Biochemist: The target is a bacterial dinitrogenase iron-molybdenum cofactor biosynthesis protein: MREKRVLIPIFREEVHPRFDRAGEILVVAFSGDGQPLERKILLLAQPSADEICDHVLRERITHVICGAIEEEYYHYLRWKRIDVLDFVAGPFEEVLARFTRGEAKSGDVLFARKDVHE

The starting nanobody, numbered sequentially along its chain, is: EVQLLESGGGEVQPGGSLRLSCAASGSSIINSFLSWYRQAPGKQREWVSTIYDDSGGSYAESVKGRFTISRDNAKNTLYLQMSSLRAEDTAVYYCARRRISGGYLLSGSRYWGQGTLVTVKP

Predicted structure:
Amino acid sequence: MREKRVLIPIFREEVHPRFDRAGEILVVAFSGDGQPLERKILLLAQPSADEICDHVLRERITHVICGAIEEEYYHYLRWKRIDVLDFVAGPFEEVLARFTRGEAKSGDVLFARKDVHE
Amino acid sequence: EVQLLESGGGEVQPGGSLRLSCAASGSSIINSFLSWYRQAPGKQREWVSTIYDDSGGSYAESVKGRFTISRDNAKNTLYLQMSSLRAEDTAVYYCARRRISGGYLLSGSRYWGQGTLVTVKP
Repeated sequence: MREKRVLIPIFREEVHPRFDRAGEILVVAFSGDGQPLERKILLLAQPSADEICDHVLRERITHVICGAIEEEYYHYLRWKRIDVLDFVAGPFEEVLARFTRGEAKSGDVLFARKDVHE
Repeated sequence: EVQLLESGGGEVQPGGSLRLSCAASGSSIINSFLSWYRQAPGKQREWVSTIYDDSGGSYAESVKGRFTISRDNAKNTLYLQMSSLRAEDTAVYYCARRRISGGYLLSGSRYWGQGTLVTVKP
């Protein structure tokens, strides 16, 4: 079972709608059985798709989960063998929960429905 | 200092073919990813294709199977072979160069050519 390392461009508690406009990226590592191993937020000096792609390589990212992404960067990441789940919207905690269950996919619009007893 | 000069544009009938060239001067293209973009009248510039180190290229879905990107490092030149041209391929085509190091994209290293016009007549 292999560690998975997820990078998510974020705004506040949600996946950022634009890969190239995020000022913060969340990096989360999971064991092969889905246990969180590491979590950090990296602050970008300014929004930059180039800089995010650099972090993908430096952080040994295996999966990128993002909103809209320009085709050049999508194909670059795929060329580097990074799995890209694009056009994802919603709270990143819900995205991560679905990811650990193997249920996350491109185009997911994720909303948590609170039970009334929460 | 670094210049990119496109050529090979022109008018063509639907279904026709053109080959675009982009000659680089000022430095070798070996440490670069090279791309074609296009901009139709009234539209935003869109990515068409990128060729990585000699390992192959990627294509926008709208041109896949019809366009082939290639490079000749000895001639310092990028090519785009366009086939089965359609009216929607009418645009100014730009080449772009990005520096790389060890597979990493270097920030701020993109350079653009001046463009060459392709017109596909109805």

Structural biologist: Every structure and outcome here is predicted, and none comes from measurement.

Biochemist: What does Phe33Glu + Arg110Asn do to the starting nanobody?

Structural biologist: Predicted affinity falls sharply. Originally, binder Phe33 in CDR1 rests against target Tyr76 and Trp79, while binder Arg110 in CDR3 forms a salt bridge with target Glu72. This candidate cannot be placed reliably on the target. Losing the aromatic contact, the charge pair or both could be responsible.

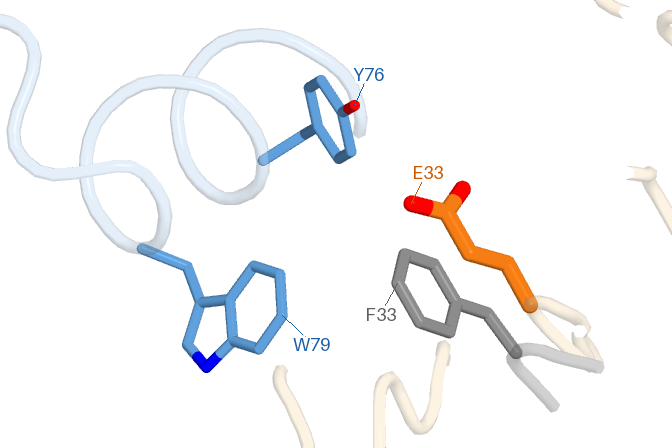
Phe33Glu beside target Tyr76 and Trp79, with the old side chain gray, the new one orange and target residues blue. These views use one predicted model apiece and draw its polar contacts as dashes; the text goes by what most predictions agree on, which may be fewer bonds.

Biochemist: What about Tyr52Arg, in CDR2?

Structural biologist: It is predicted to impair binding. Binder Tyr52 lies against target Trp79, and with arginine the model finds no convincing arrangement of the complex. A flexible, charged chain may be a poor substitute for a flat ring there.

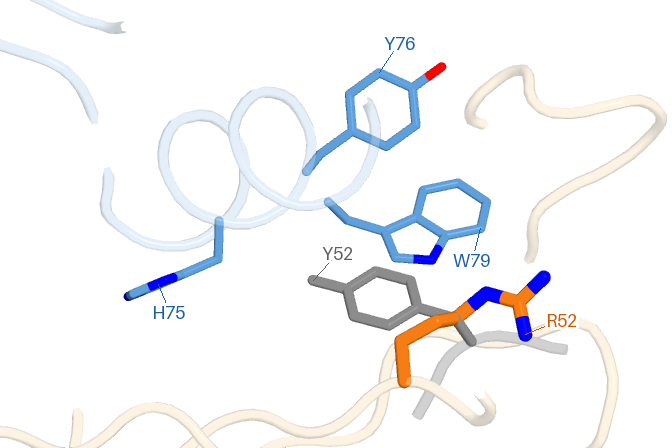
Tyr52Arg near target His75, Tyr76 and Trp79.

Biochemist: And a small, uncharged residue, with Tyr52Thr?

Structural biologist: That is predicted to be deleterious. Threonine still meets target Trp79, and binder Arg98 and Ile100 gain contacts with target Glu72 and Trp79, respectively, but binder Ser58 loses touch with target His75. The shorter side chain probably cannot replace the ring's broad surface. The starting sequence remains the working design.

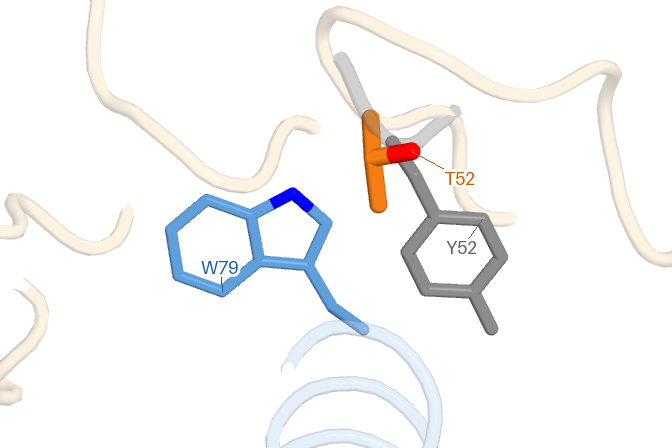
Tyr52Thr beside target Trp79, with the old binder superimposed on the new pose.

Biochemist: How does Ser55Phe + Ser107Arg fare?

Structural biologist: The pair is predicted to be neutral. Binder Ser55 in CDR2 only grazes target Trp79, and phenylalanine finds no lasting partner. In CDR3, Ser107 brushes target Ser48, Asp50 and Glu51, whereas arginine lies along those acidic residues and forms a salt bridge with target Asp54. The charges match, yet no net gain follows, so neither mutation is kept.

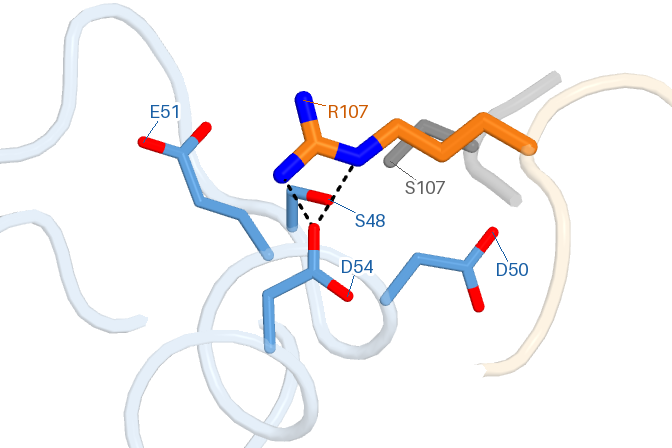
Ser107Arg with target Ser48, Asp50, Glu51 and Asp54.

Biochemist: What happens with Leu105Ile, in CDR3?

Structural biologist: Predicted affinity rises, and this becomes the working design. Leucine touches target Tyr73 and Tyr76, while isoleucine keeps only Tyr76. Elsewhere, binder Tyr52 gains a hydrogen bond to the backbone of target Tyr76, framework Tyr37 settles against target Glu72, and the backbone of framework Glu61 bonds to target Glu71. Binder Gly103 loses its backbone hydrogen bond to target Tyr76. Isoleucine branches closer to the main chain, which may subtly reseat the nanobody.

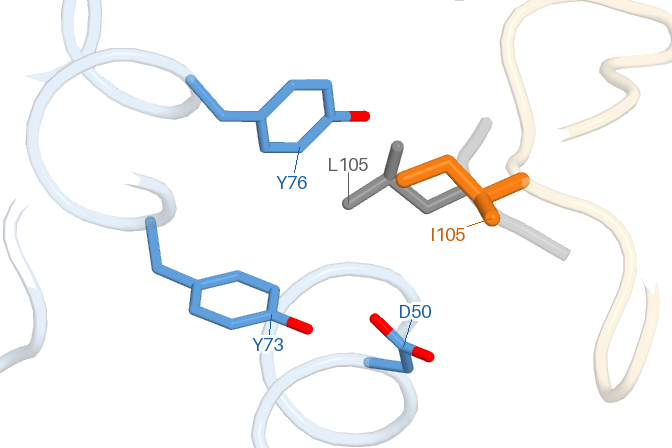
Leu105Ile among target Asp50, Tyr73 and Tyr76.

Biochemist: On that background, what does Tyr52Phe do?

Structural biologist: It is predicted to impair binding. The ring still contacts target Tyr76 and Trp79 and adds His75, but without a hydroxyl it cannot bond to the Tyr76 backbone. The new contacts of binder Tyr37 and Glu61 disappear, as does a hydrogen bond from binder Arg110 to target Tyr73, although Gly103 recovers its bond. I infer that the hydroxyl helps position the binder.

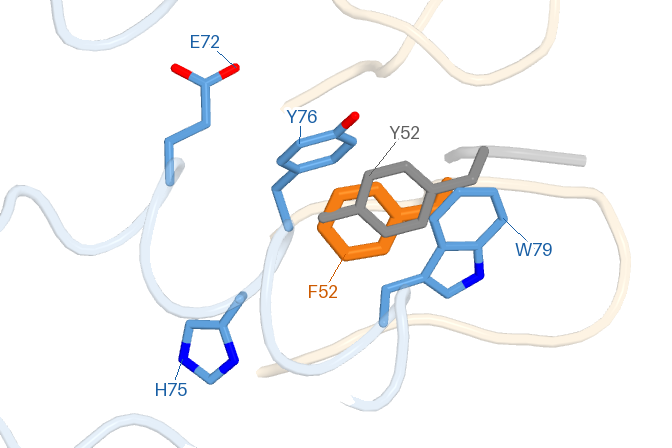
Tyr52Phe with target Glu72, His75, Tyr76 and Trp79.

Biochemist: What about Tyr104Glu, in CDR3?

Structural biologist: Predicted affinity stays about level, and the mutation is not adopted. Binder Tyr104 lies across Asp54, Leu57 and Arg58 on a target helix. Glutamate keeps the Leu57 contact but brings a like charge near target Asp54, while the binder's Gly103 backbone gains a hydrogen bond to target Lys80. This ring appears dispensable.

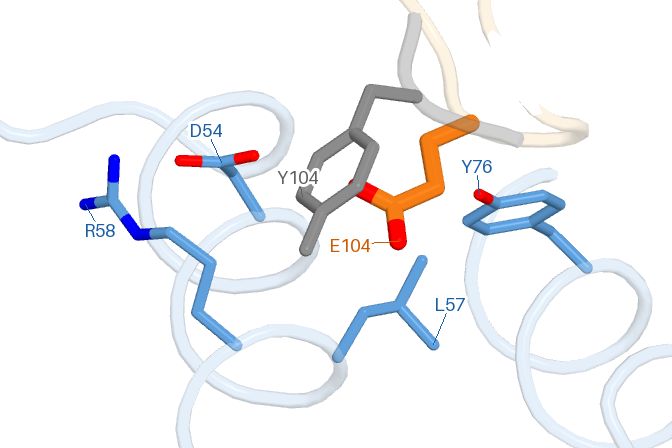
Tyr104Glu near target Asp54, Leu57, Arg58 and Tyr76.

Biochemist: And Arg98Gln, earlier in that loop?

Structural biologist: Predicted affinity falls. Binder Arg98 forms a salt bridge with target Asp50 and a hydrogen bond with target Tyr73. Glutamine, shorter and uncharged, loses both and hardly reaches Asp50, suggesting that length and positive charge matter here.

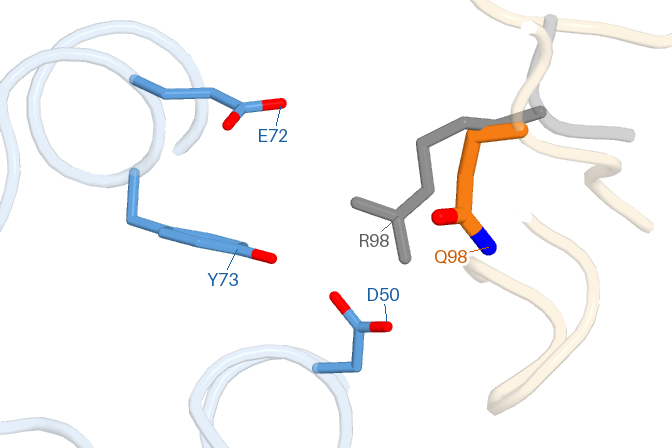
Arg98Gln with target Asp50, Glu72 and Tyr73.

Biochemist: What comes of enlarging the CDR1 ring with Phe33Trp?

Structural biologist: The mutation is predicted to be deleterious. Phenylalanine touches target Tyr76 and Trp79, but tryptophan retains only Tyr76, and binder Tyr52 loses its hydrogen bond to that residue's backbone. The bulkier ring probably fits less well and disturbs its neighbour.

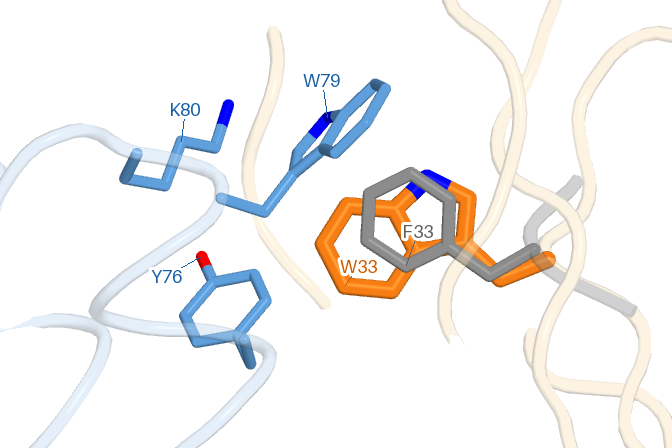
Phe33Trp beside target Tyr76, Trp79 and Lys80.

Biochemist: How does Tyr52Val + Asp53Ser + Ser58Thr + Arg98Gly compare?

Structural biologist: Predicted affinity falls steeply. In the working design, binder Tyr52 engages target Tyr76 and Trp79, Asp53 skims target Trp79, Ser58 meets target His75, and Arg98 holds target Asp50 and Tyr73. The candidate has no trustworthy bound structure. Earlier results make positions 52 and 98 the likely causes, but the effects cannot be separated.

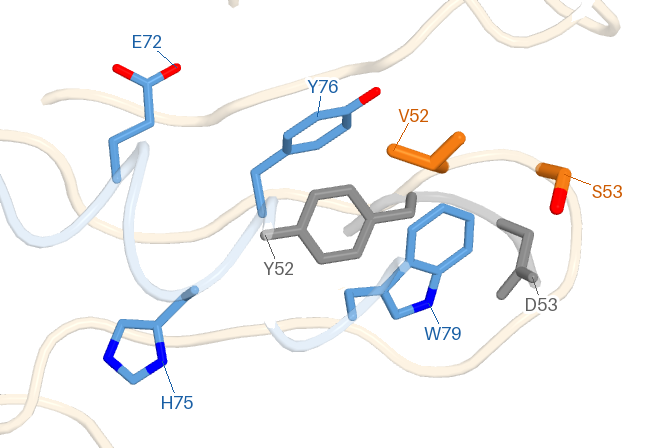
Tyr52Val and Asp53Ser with target Glu72, His75, Tyr76 and Trp79.

Biochemist: What about Tyr52Ile + Tyr104Val?

Structural biologist: Together they are predicted to impair binding. Of the tyrosines' target partners, Ile52 keeps only Trp79 and Val104 only Leu57. Framework Tyr37 and Trp47 lose their hold on target Glu72. Binder Phe33 now touches that glutamate, and binder Asp53 and Ser58 hydrogen bond to target Trp79 and His75, respectively, apparently without compensating. Since position 104 tolerates glutamate, I suspect position 52, though this pair cannot establish that.

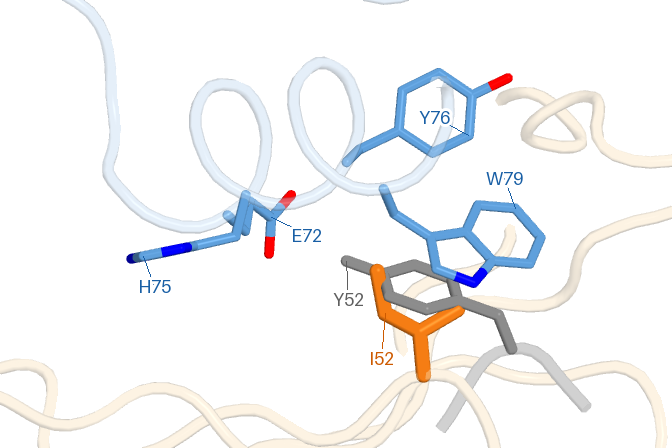
Tyr52Ile near target Glu72, His75, Tyr76 and Trp79.

Biochemist: And Gly103Asp + Tyr104Arg?

Structural biologist: This pair is predicted to improve binding, and it joins Ile105 in the working design. Where glycine makes only glancing contact, binder Asp103 rests against target Trp79 and Lys80, forms a salt bridge with that lysine, and bonds through its backbone to target Tyr76. Binder Arg104 keeps the target Leu57 contact and pairs with target Asp54, although it sits near the target's positive Arg58. Binder Ser107 also gains a hydrogen bond to target Glu51. Better charge matching plausibly helps, but the credit belongs to the pair.

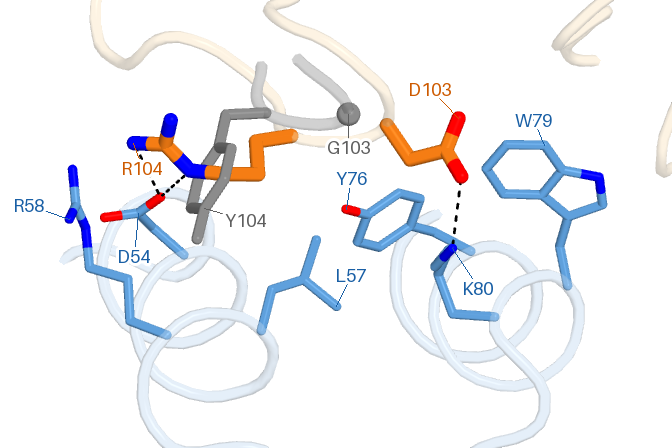
Gly103Asp and Tyr104Arg with target Asp54, Leu57, Arg58, Tyr76, Trp79 and Lys80.

Biochemist: From there, what does Arg98Asn + Ile105Asp do?

Structural biologist: It is predicted to be strongly deleterious. Binder Arg98 by now pairs with target Asp50 and Glu72 and bonds to Tyr73, while binder Ile105 leans on target Tyr76. The candidate's placement is too uncertain to assign contacts. Removing a positive charge and turning a hydrophobic residue acidic probably suits this negative, partly aromatic patch poorly.

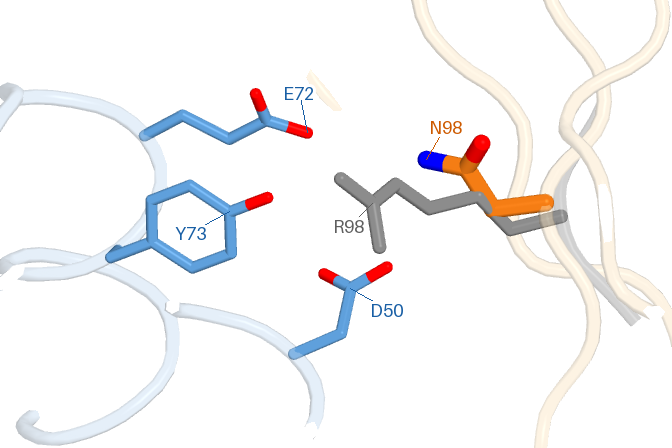
Arg98Asn with target Asp50, Glu72 and Tyr73, the variant superimposed on the earlier design's pose.

Biochemist: Back in CDR2, what about Ser58Arg?

Structural biologist: Predicted affinity is essentially unchanged, so serine stays. Arginine preserves the contact with target His75 and reaches target Arg78, while binder Ser107 loses its bond to target Glu51. There seems to be room for a long side chain, but no net reward.

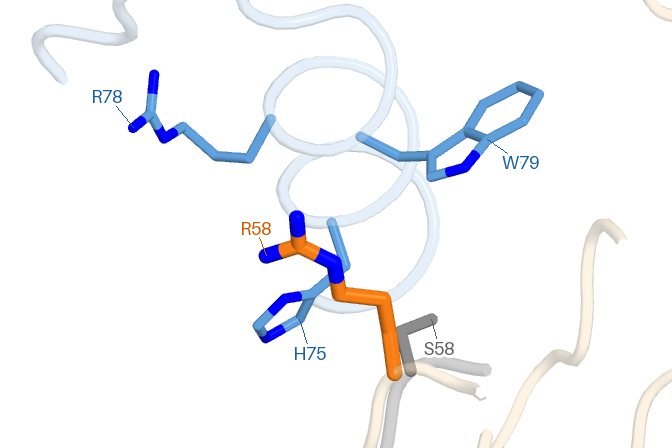
Ser58Arg beside target His75, Arg78 and Trp79.

Biochemist: How does the binder fare with Asp53Thr + Asp54Asn + Gly56Asp + Ser58Ala?

Structural biologist: The set is predicted to be beneficial and enters the working design. Binder positions 54 and 56 previously lack stable contacts, but Asn54 and Asp56 each nestle against target Trp79 and hydrogen bond to it. Thr53 still only skims that tryptophan, and Ala58 retains the contact with target His75, whose backbone gains a hydrogen bond from binder Tyr52. The loop seems to enclose Trp79 more fully, though no single mutation can claim the gain.

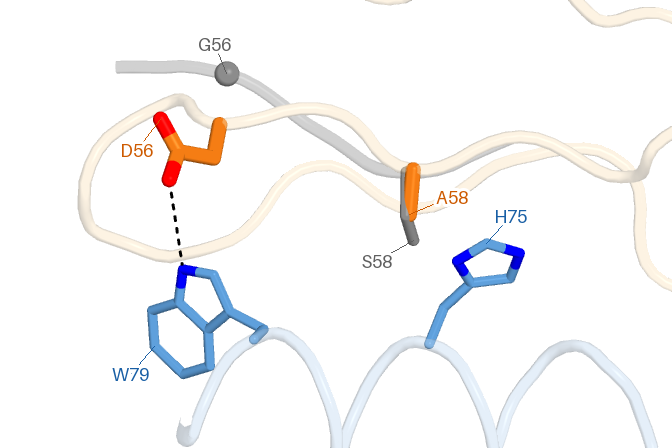
Ser58Ala and Gly56Asp with target His75 and Trp79.

Biochemist: What is the effect of Arg104His?

Structural biologist: It is predicted to be neutral, and arginine is retained. Histidine still touches target Leu57, exchanges the salt bridge with target Asp54 for a hydrogen bond, and avoids the like charge near target Arg58. Weaker attraction and weaker repulsion may cancel, or this position may simply contribute little.

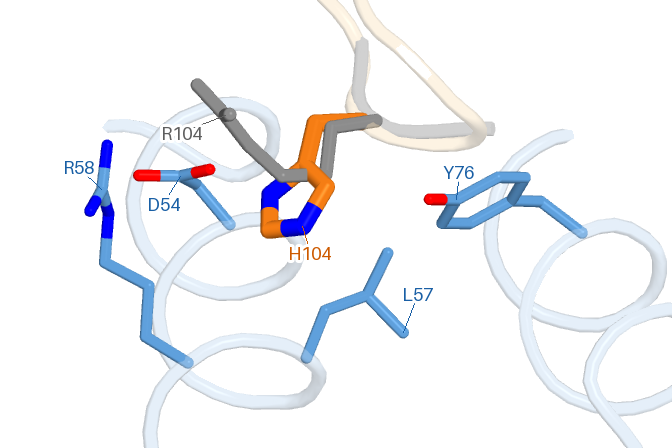
Arg104His near target Asp54, Leu57, Arg58 and Tyr76.

Biochemist: And Tyr52Arg within the remodelled CDR2?

Structural biologist: Predicted affinity falls. Arginine touches target Trp79 but gives up tyrosine's contact with Tyr76 and its hydrogen bonds to the target backbone at His75 and Tyr76. Binder Asn54 also lets go of Trp79, and Asp56 no longer lies snugly against it. Tyrosine appears to support the surrounding loop, and it stays.

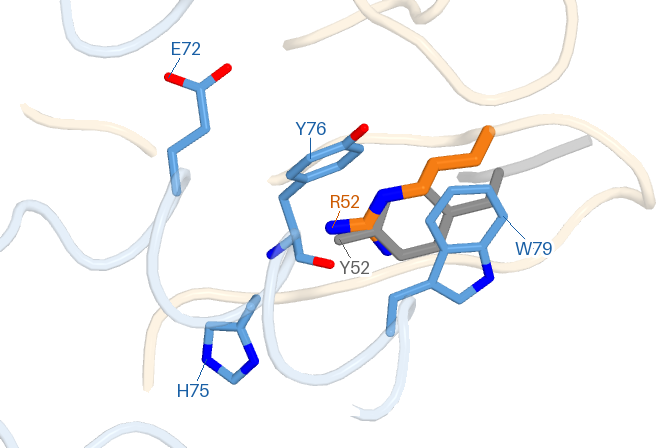
Tyr52Arg with target Glu72, His75, Tyr76 and Trp79.

Biochemist: Which design comes out best overall?

Structural biologist: The one carrying Asp53Thr + Asp54Asn + Gly56Asp + Ser58Ala + Gly103Asp + Tyr104Arg + Leu105Ile. Its predicted binding is far better than the starting nanobody's, and its interface is modelled with confidence. Its sequence is: EVQLLESGGGEVQPGGSLRLSCAASGSSIINSFLSWYRQAPGKQREWVSTIYTNSDGAYAESVKGRFTISRDNAKNTLYLQMSSLRAEDTAVYYCARRRISGDRILSGSRYWGQGTLVTVKP

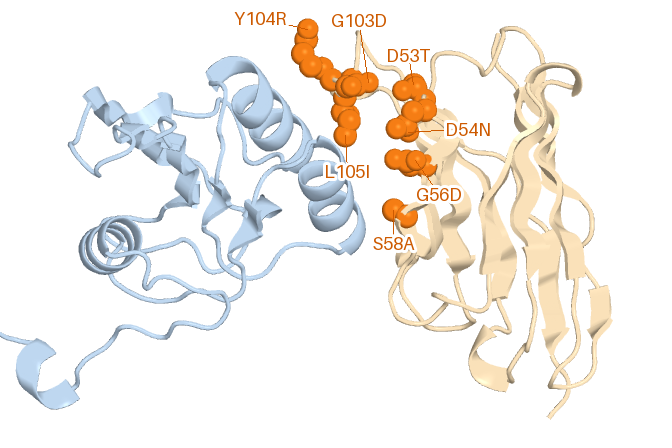
The whole final complex, with the target pale blue, the binder pale orange and side chains that differ from the start as orange spheres.

Biochemist: So what does this target want from a binder?

Structural biologist: The predictions favor a close fit around the target's helical His75, Tyr76 and Trp79. Binder position 52 does best with tyrosine, whose ring covers the aromatic surface while its hydroxyl reaches the backbone. Phenylalanine is preferred to tryptophan at 33, and isoleucine to leucine at 105. The CDR2 set containing Asn54 and Asp56 is favored as a group, adding polar contacts around target Trp79.

Around that core, they favor complementary charges: binder Arg98 facing target Asp50 and Glu72, Arg110 facing target Glu72, and Asp103 facing target Lys80, although only Arg98 is examined alone. The framework also takes part, with Tyr37 against target Glu72 and Trp47 against target Glu71, Glu72 and His75, but neither is varied. Binder positions 58 and 104 accept quite different side chains.

The predictions argue against replacing binder Tyr52, removing the long, positive side chain at 98, or combining an acidic residue at 33 or 105 with the loss of an interface arginine. An extra salt bridge need not raise predicted affinity, so judge each new contact alongside what happens to the rest of the interface.